Designing a minibinder against an Actinomycetes I36 family protein

How can a small protein grip a surface that combines exposed aromatic rings with backbone groups in need of hydrogen bonds? The rings call for nonpolar cover, while the backbone calls for precisely placed polar partners. This is the problem posed by our target, a peptidase inhibitor family I36 protein from Actinomycetes. All structures and binding effects here are computed predictions, not laboratory measurements.

Target sequence: MTKKLHAALVTAAAAAALLAAPGASAQAVADGYDRCPADHYCLFSGLDGTGDIVALQDDTPNLAAVGMDDRAKSDWNRTGYWINLWSDADYTGCMAVTSPGGKGNFFSSFRDFFSSVEIDEPNGMSC

Starting binder, 64 residues: MIRIPKDAEKKKDDEIIEVYVGDEVKKMTLKEFKEFIKKAMEKGDVRHRNGPENEIEFDIKLEQ

The predicted pose of the binder on its target:
């Protein structure tokens, strides 16, 4: 068995992400959507995958806990699951949906609007 | 089901977009469509859906 040291690619990508510290502009050259890891649902505070990112794998009852409450403008669903986005915390209010593989900007009226995320079957109220 | 192309959001507010209502196509300005969705949201009639396709889908119920 031949052991290869190909870890350099992985470490370089992680190092760029470390510069998202407070006060730092998002000048890491993570170009929008590519910052979203495989098998995650990602929310972005900017259009077209720009701005701050949160990468989720589980239901998130309060986006404020991850700094994305009422801030998301675009998303990328890299999971195989349907994603419910809720206007209020704890999966309440009205709901939008991103299907598996869904990617793009929320329509203008749905930007800066969501407070919780559910990674499960869509079942909720319209806005 | 109402659908618009995802690139419709890149147009100017006074530019015409195509809005698909079922199998029919309607034309209106982007601004008119934004106002239509805003009014529908005030009534609780709209569900926004993004998918991997090149369109944004809205489920709108015209109840009342």
């Amino acid at each position: 068995m031949t052991k290869k040291l190909h870890a350099a690619l992985v470490t370089a990508a992680a190092a760029a992400a470390l510069l998202a510290a407070p006060g730092a502009s998002a000048q890491a050259v993570a170009d929008g959507y590519d910052r979203c890891p495989a098998d995650h649902y990602c929310l972005f505070s900017g259009l077209d995958g720009t701005g701050d990112i949160v990468a989720l794998q589980d239901d998130t009852p309060n986006l404020a806990a991850v700094g994305m409450d009422d801030r998301a403008k675009s998303d990328w669903n890299r999971t195989g699951y349907w994603i419910n986005l809720w206007s209020d915390a704890d999966y309440t209010g009205c709901m939008a949906v991103t299907s598996p593989g869904g990617k793009g900007n929320f329509f203008s009226s749905f930007r800066d609007f969501f407070s919780s995320v559910e990674i499960d079957e869509p079942n909720g109220m319209s806005c | 089901m109402i659908r618009i192309p995802k690139d419709a959001e890149k147009k100017k507010d006074d530019e015409i977009i195509e809005v698909y209502v079922g199998d029919e196509v309607k034309k209106m300005t982007l601004k008119e469509f934004k106002e239509f969705i805003k009014k529908a949201m005030e009534k609780g009639d709209v569900r926004h859906r993004n998918g991997p396709e090149n369109e944004i889908e809205f489920d709108i119920k015209l109840e009342q």

In the starting model, binder strand residues 46 to 50 make backbone hydrogen bonds with target V97, S99 and C127. Binder I4, E9, F33, K34, I37, H48 and F58 surround target F107, while binder M41 lies against target S109, F110, F113 and C127. Each trial mutates the reference, meaning the best binder so far, and is compared with it.

What do E9->Y and G51->L do together? They bring a large predicted loss, and the variant cannot be placed reliably on the target. Tyrosine lacks the charge with which E9, in the binder's first helix, pairs with target R111. Leucine adds bulk to a loop that skims target S99, G102 and K103. Either could be responsible.

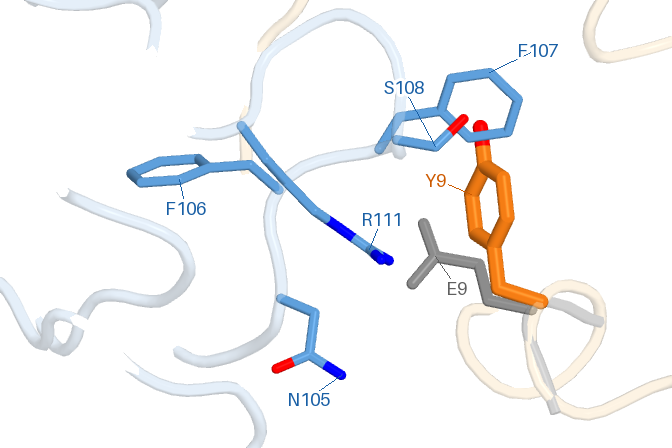
E9->Y is overlaid on the earlier pose near target F107 and R111, with the old side chain gray, the new one orange and target residues blue. Here and below, any dashes link polar atoms that lie close in one sampled model; the description keeps to bonds found in a majority of the models.

How does F58->V fare? Predicted affinity falls. The phenylalanine reaches from a binder strand to target F107, whereas valine makes no lasting contact with the target. It is probably too short to replace the ring.

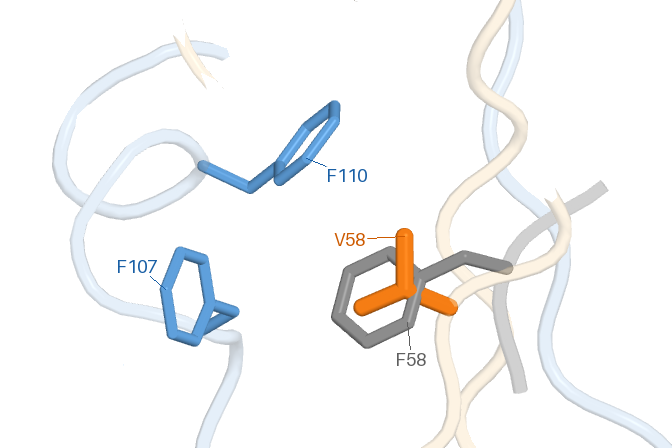
F58->V is shown beside target F107 and F110.

What if I37->L accompanies F58->L? The pair ranks lower, with no dependable binding arrangement. Binder I37, in the second helix, and F58 both rest against target F107 in the reference. Both replacements are still hydrophobic, which suggests that shape matters here too.

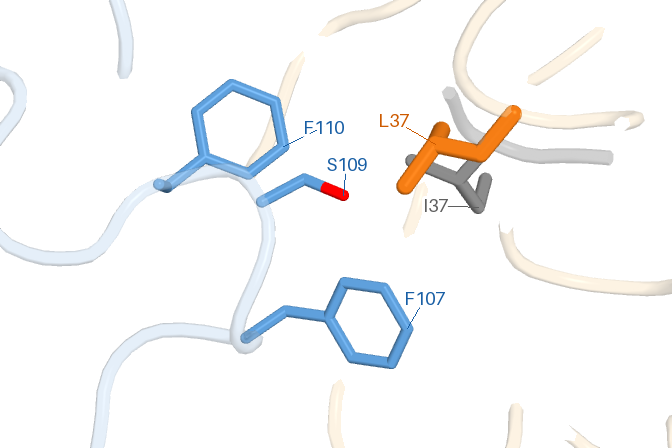
I37->L is shown with target F107, S109 and F110.

What follows from G51->A with I56->E? The variant is predicted to bind much more weakly, and its placement is uncertain. Alanine restricts the binder's glycine loop, while glutamate puts a charge at a strand position that only grazes target N105. Such light contacts do not explain the loss, so an effect on the binder's own conformation is possible.

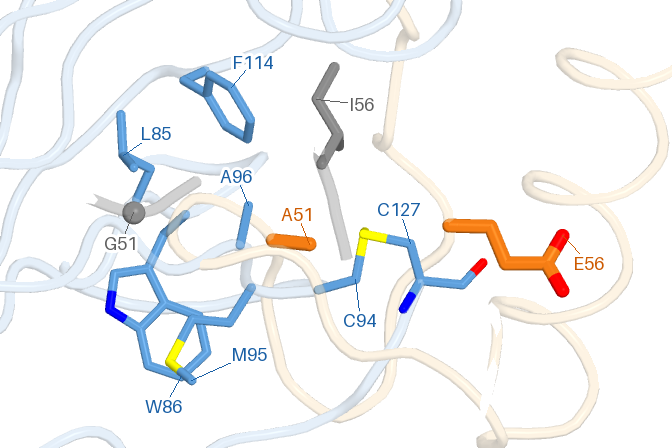
G51->A and I56->E are overlaid on the earlier pose, with target W86, M95, A96 and F114 among the residues drawn.

Does V46->I make a difference? It is predicted to be beneficial, and this variant becomes the reference. Both residues make the same backbone hydrogen bond from the binder's strand to target C127. Isoleucine adds a little nonpolar surface, but the contacts at this position do not explain the gain.

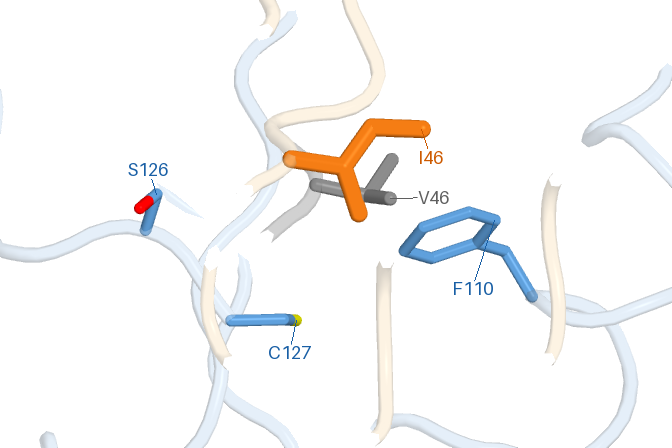
V46->I is shown near target F110, S126 and C127.

How do I37->D and R49->Y affect binding? Predicted affinity falls sharply, and no clear pose emerges. Aspartate puts a charge where binder I37 covers target F107, probably a costly place to shed water. Tyrosine replaces a flexible strand arginine that lies against target W82 and V97. The two effects cannot be separated.

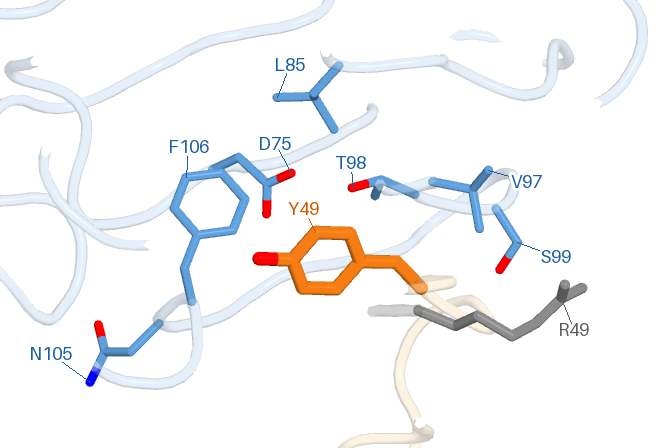
R49->Y is overlaid on the earlier pose near target V97, T98 and S99.

What happens with N50->D? The mutation is predicted to be deleterious. In the reference, binder N50 hydrogen bonds to target D75 and pairs its backbone with target V97 and S99. Aspartate still touches target T98 and bonds to S99, but loses the D75 bond and the backbone pairing. Repulsion between the two carboxylates is a plausible cause.

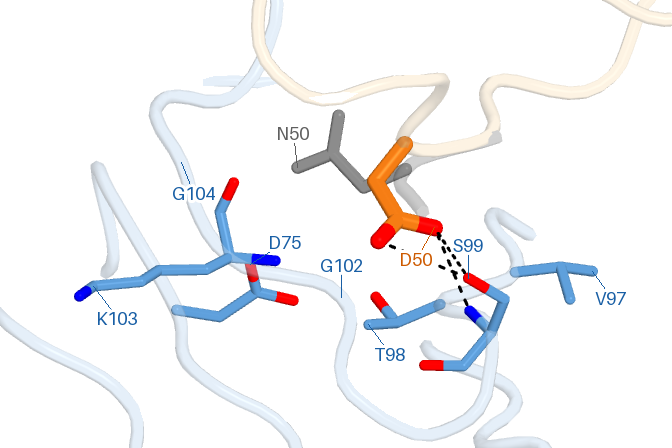
N50->D is shown with target D75, V97, T98 and S99.

What does F58->L do alone? It ranks lower. Leucine gives up the contact with target F107 and only brushes target F110. Binder I46 gains packing against target F110 and C127, apparently without compensating. Like valine, leucine seems to lack the reach and broad face of phenylalanine.

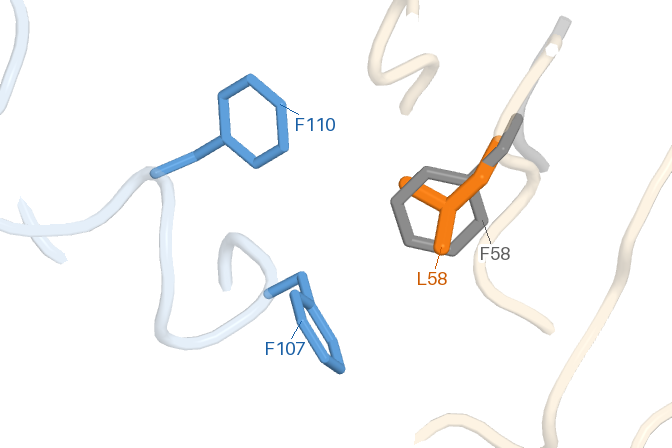
F58->L is shown beside target F107 and F110.

Where do P5->K and N50->I leave the design? It is predicted to bind more tightly, and both mutations enter the reference. Binder position 5, in the first strand, has no persistent target contact before or after. I50 gives up the bond to target D75 but keeps the backbone pairing, and its packing extends beyond target T98 to G102, K103 and F106. Elsewhere, binder E9 trades target S108 for N105, binder K10 forms a salt bridge with target D48, and binder L30 reaches target F107. The broader packing of I50 is an attractive explanation, though neither mutation is tested alone.

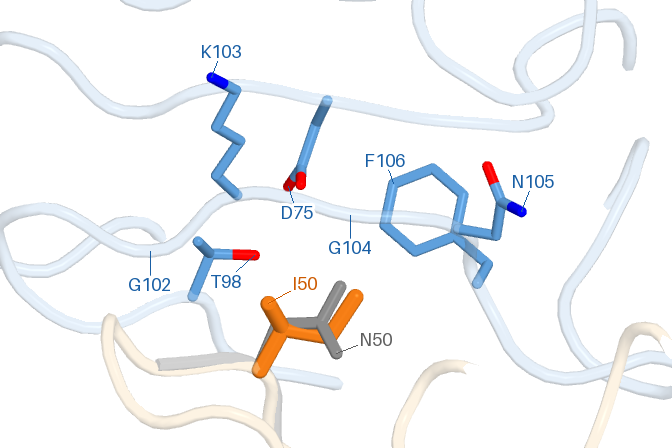
N50->I is shown among target D75, T98, G102, K103 and F106.

What comes of E9->P with I50->L? The result is a large predicted loss, without a trustworthy pose. Proline can disrupt the binder's first helix, and it cannot make glutamate's bonds to target N105 and R111. Leucine branches farther from the backbone than isoleucine and may fit less well against target T98 and F106. Either or both may contribute.

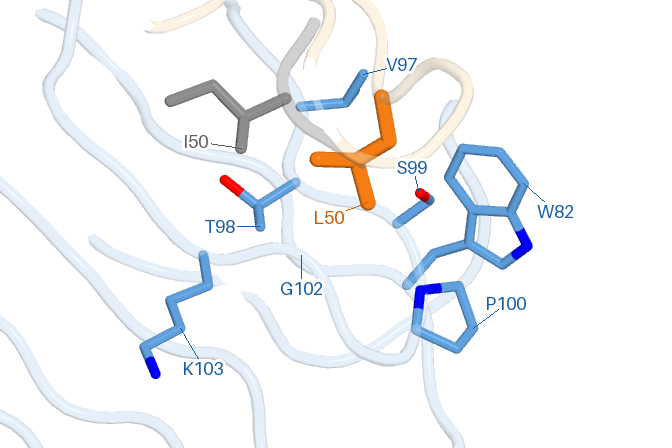
I50->L is overlaid on the earlier pose near target T98, G102 and K103.

How does the second helix respond to L30->F and K38->R? Predicted affinity falls. Binder F30 touches target F107 just as leucine does, while R38 loses lysine's faint contact with target S109. The links from binder E9 to target N105 and from binder K10 to target D48 also disappear, so the larger residues may shift how the binder sits.

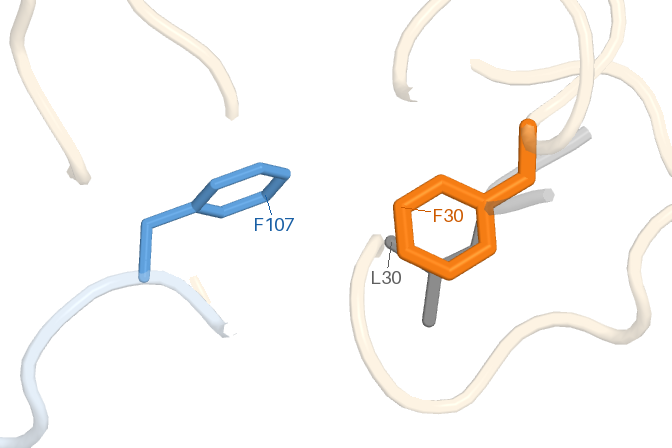
L30->F is shown beside target F107.

What is the effect of F58->K? It is predicted to be strongly deleterious, leaving the binder's position unresolved. A flexible, charged side chain replaces the ring next to target F107. The loss is larger than with valine or leucine, consistent with a penalty for burying charge on top of lost aromatic packing.

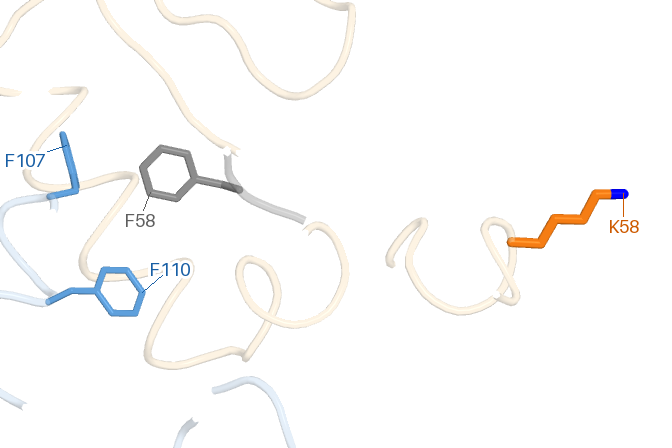
F58->K is overlaid on the earlier pose beside target F107 and F110.

What about K10->E together with H48->L? The pair is predicted to be neutral and is not carried forward. Binder E10 loses the salt bridge to target D48. Binder L48 keeps the backbone bond to target V97 and the packing against A96, F106 and F110, but loses histidine's contacts with target F107. The lost interactions appear dispensable here, or are offset by changes such as binder E9 returning to target S108.

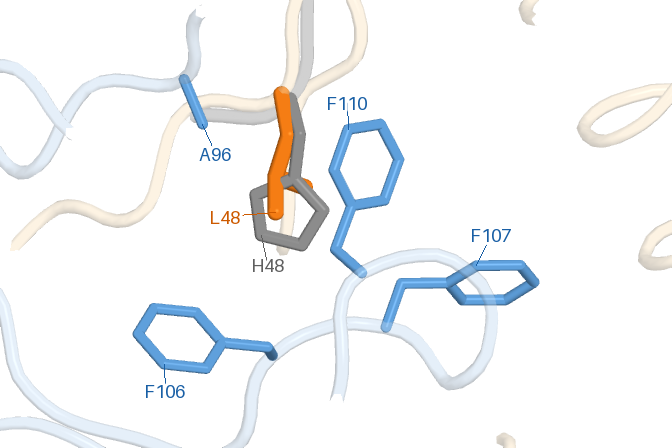
H48->L is shown with target A96, F106, F107 and F110.

How does R47->H compare with the reference? It ranks lower. On the binder's pairing strand, histidine retains arginine's contact with target S126 and adds one with target M95, while binder L30 leaves target F107. The local contacts offer no clear reason for the loss, although arginine's length or charge may matter.

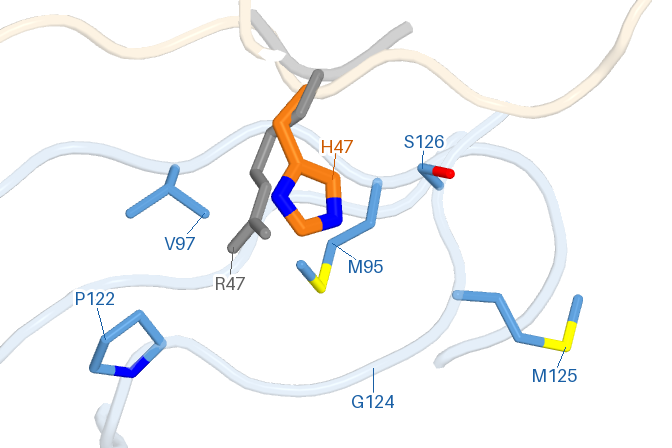
R47->H is shown near target M95, G124 and S126.

Does K34->N change the prediction? The variant is predicted to bind more weakly. Lysine extends from the binder's second helix across target F107 and S108, while the shorter asparagine touches only F107. Bonds to target N105 and D48 are lost elsewhere. Lysine's long hydrocarbon stem may give better cover, and it generally suits a helix better.

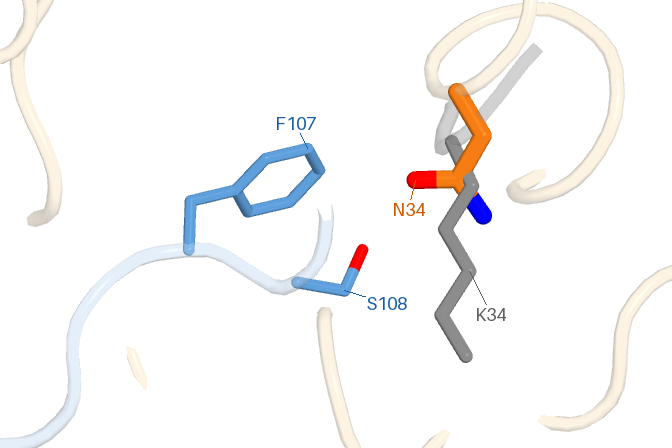
K34->N is shown beside target F107 and S108.

What happens when I46->V is combined with K61->V? Predicted affinity rises greatly, and the variant becomes the reference. The restored V46 keeps its backbone bond to target C127 and now touches target F110, while neighboring binder R47 gains packing and a hydrogen bond with target M95. Binder position 61, in a loop, has no stable target contact as either residue, so any effect there is probably indirect. Since isoleucine ranked above valine at position 46 earlier, the gain may reflect K61->V or the changed sequence context. This trial cannot tell which.

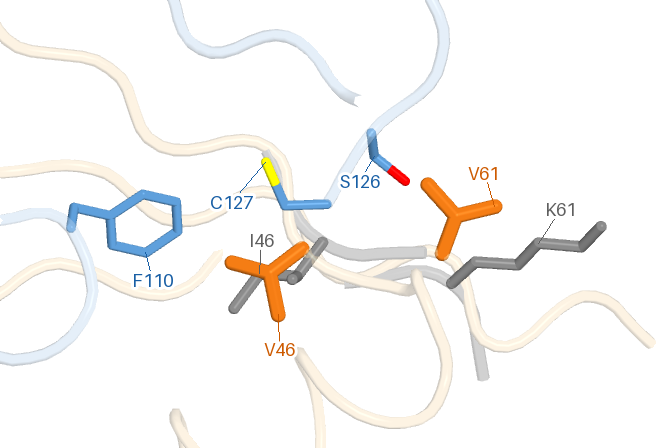
I46->V and K61->V are shown with target F110, S126 and C127.

How do I37->L and H48->Y fare as a pair? They rank far lower, and the complex cannot be modelled with confidence. Tyrosine may be too large for the space binder H48 occupies against target F106 and F110, while leucine changes the branching beside target F107. Both trials containing I37->L show predicted losses, but neither isolates it.

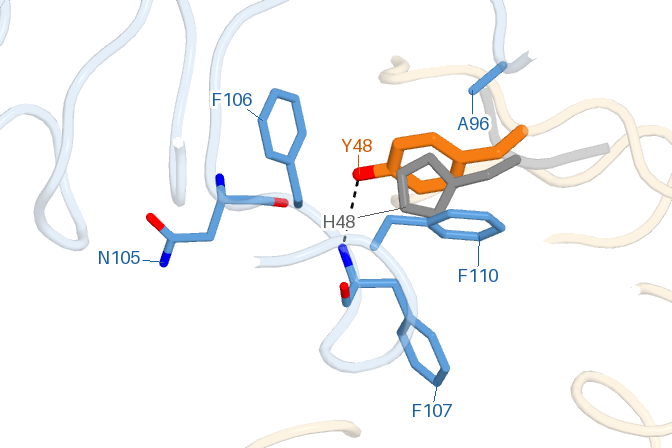
H48->Y is shown among target A96, F106, F107 and F110.

What does G51->D do to binding? It produces a large predicted loss. Aspartate adds a hydrogen bond to target S99, yet binder K10, L30 and V46 lose their contacts with target D48, F107 and F110, respectively. This loop may need glycine's small size or backbone freedom, an idea that also fits the paired trials with alanine and leucine.

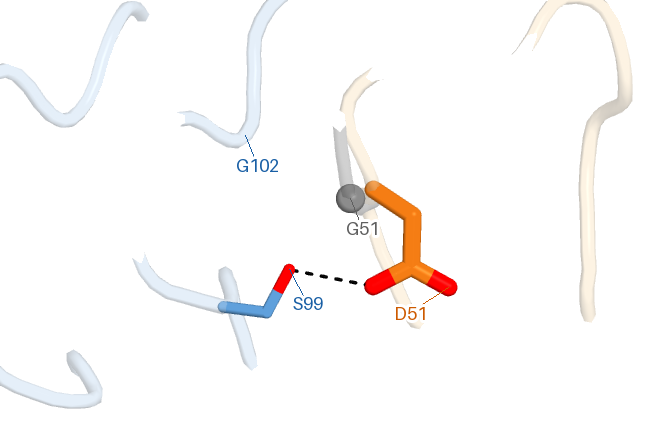
G51->D is shown near target S99 and G102.

What results from K38->L with F58->A? The variant is predicted to bind far more weakly. Binder L38 merely grazes target S109, as lysine does, whereas A58 no longer reaches target F107. Binder L30 also loses touch with that ring. The other substitutions at position 58 make the missing phenylalanine a likely contributor, though a cost from K38->L cannot be excluded.

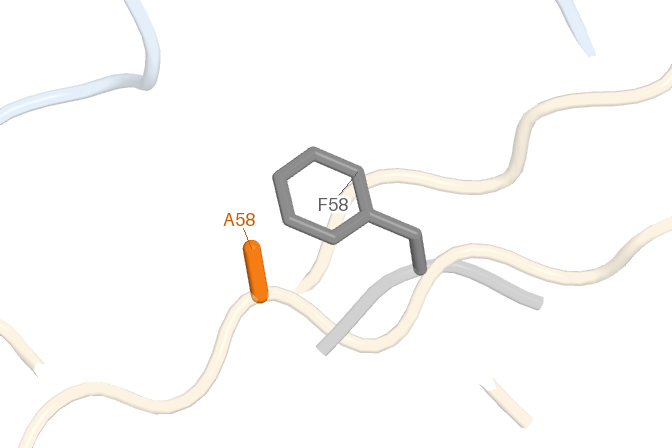
F58->A is shown with the old binder overlaid on the new pose and no target residue close enough to draw.

The best design overall is the reference produced by I46->V and K61->V. It ranks far higher than the start and has a confidently predicted interface. With position 46 back to valine, its net mutations are P5->K, N50->I and K61->V.

Final sequence: MIRIKKDAEKKKDDEIIEVYVGDEVKKMTLKEFKEFIKKAMEKGDVRHRIGPENEIEFDIVLEQ

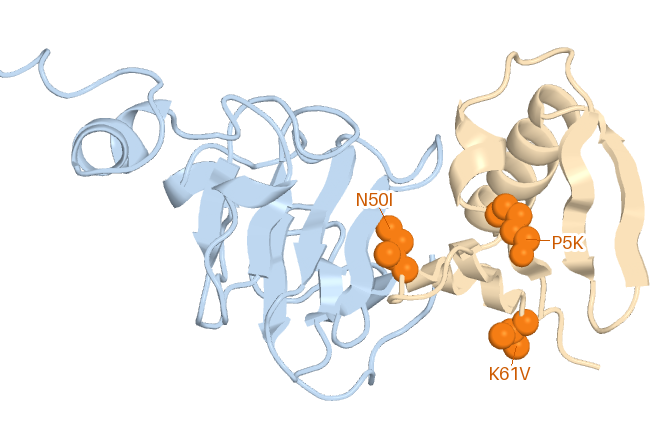
The final complex shows the target in pale blue, the binder in pale orange and the side chains that differ from the start as orange spheres.

For this target, the predictions favor a binder that encloses target F107 while pairing a strand with the backbone of target V97, S99 and C127. Around the ring, phenylalanine at binder position 58 outranks every replacement tried, and the long lysine at 34 outranks asparagine. Paired mutations give more tentative support for keeping binder L30, I37 and the E9 that pairs with target R111. Binder I4, F33 and M41 supply further nonpolar cover but remain untested.

Along the binder's strand, the predictions favor a branched hydrophobic residue at 46, arginine over histidine at 47, and isoleucine at 50 followed by glycine at 51. Position 48 appears to accept histidine or leucine. Binder K5 and V61 belong to the favored combination, although their individual contributions, like that of I50, are unresolved. The clearest things to avoid are a smaller or charged residue at 58, a negative charge at 50 facing target D75, and a side chain at 51, even one that adds a hydrogen bond.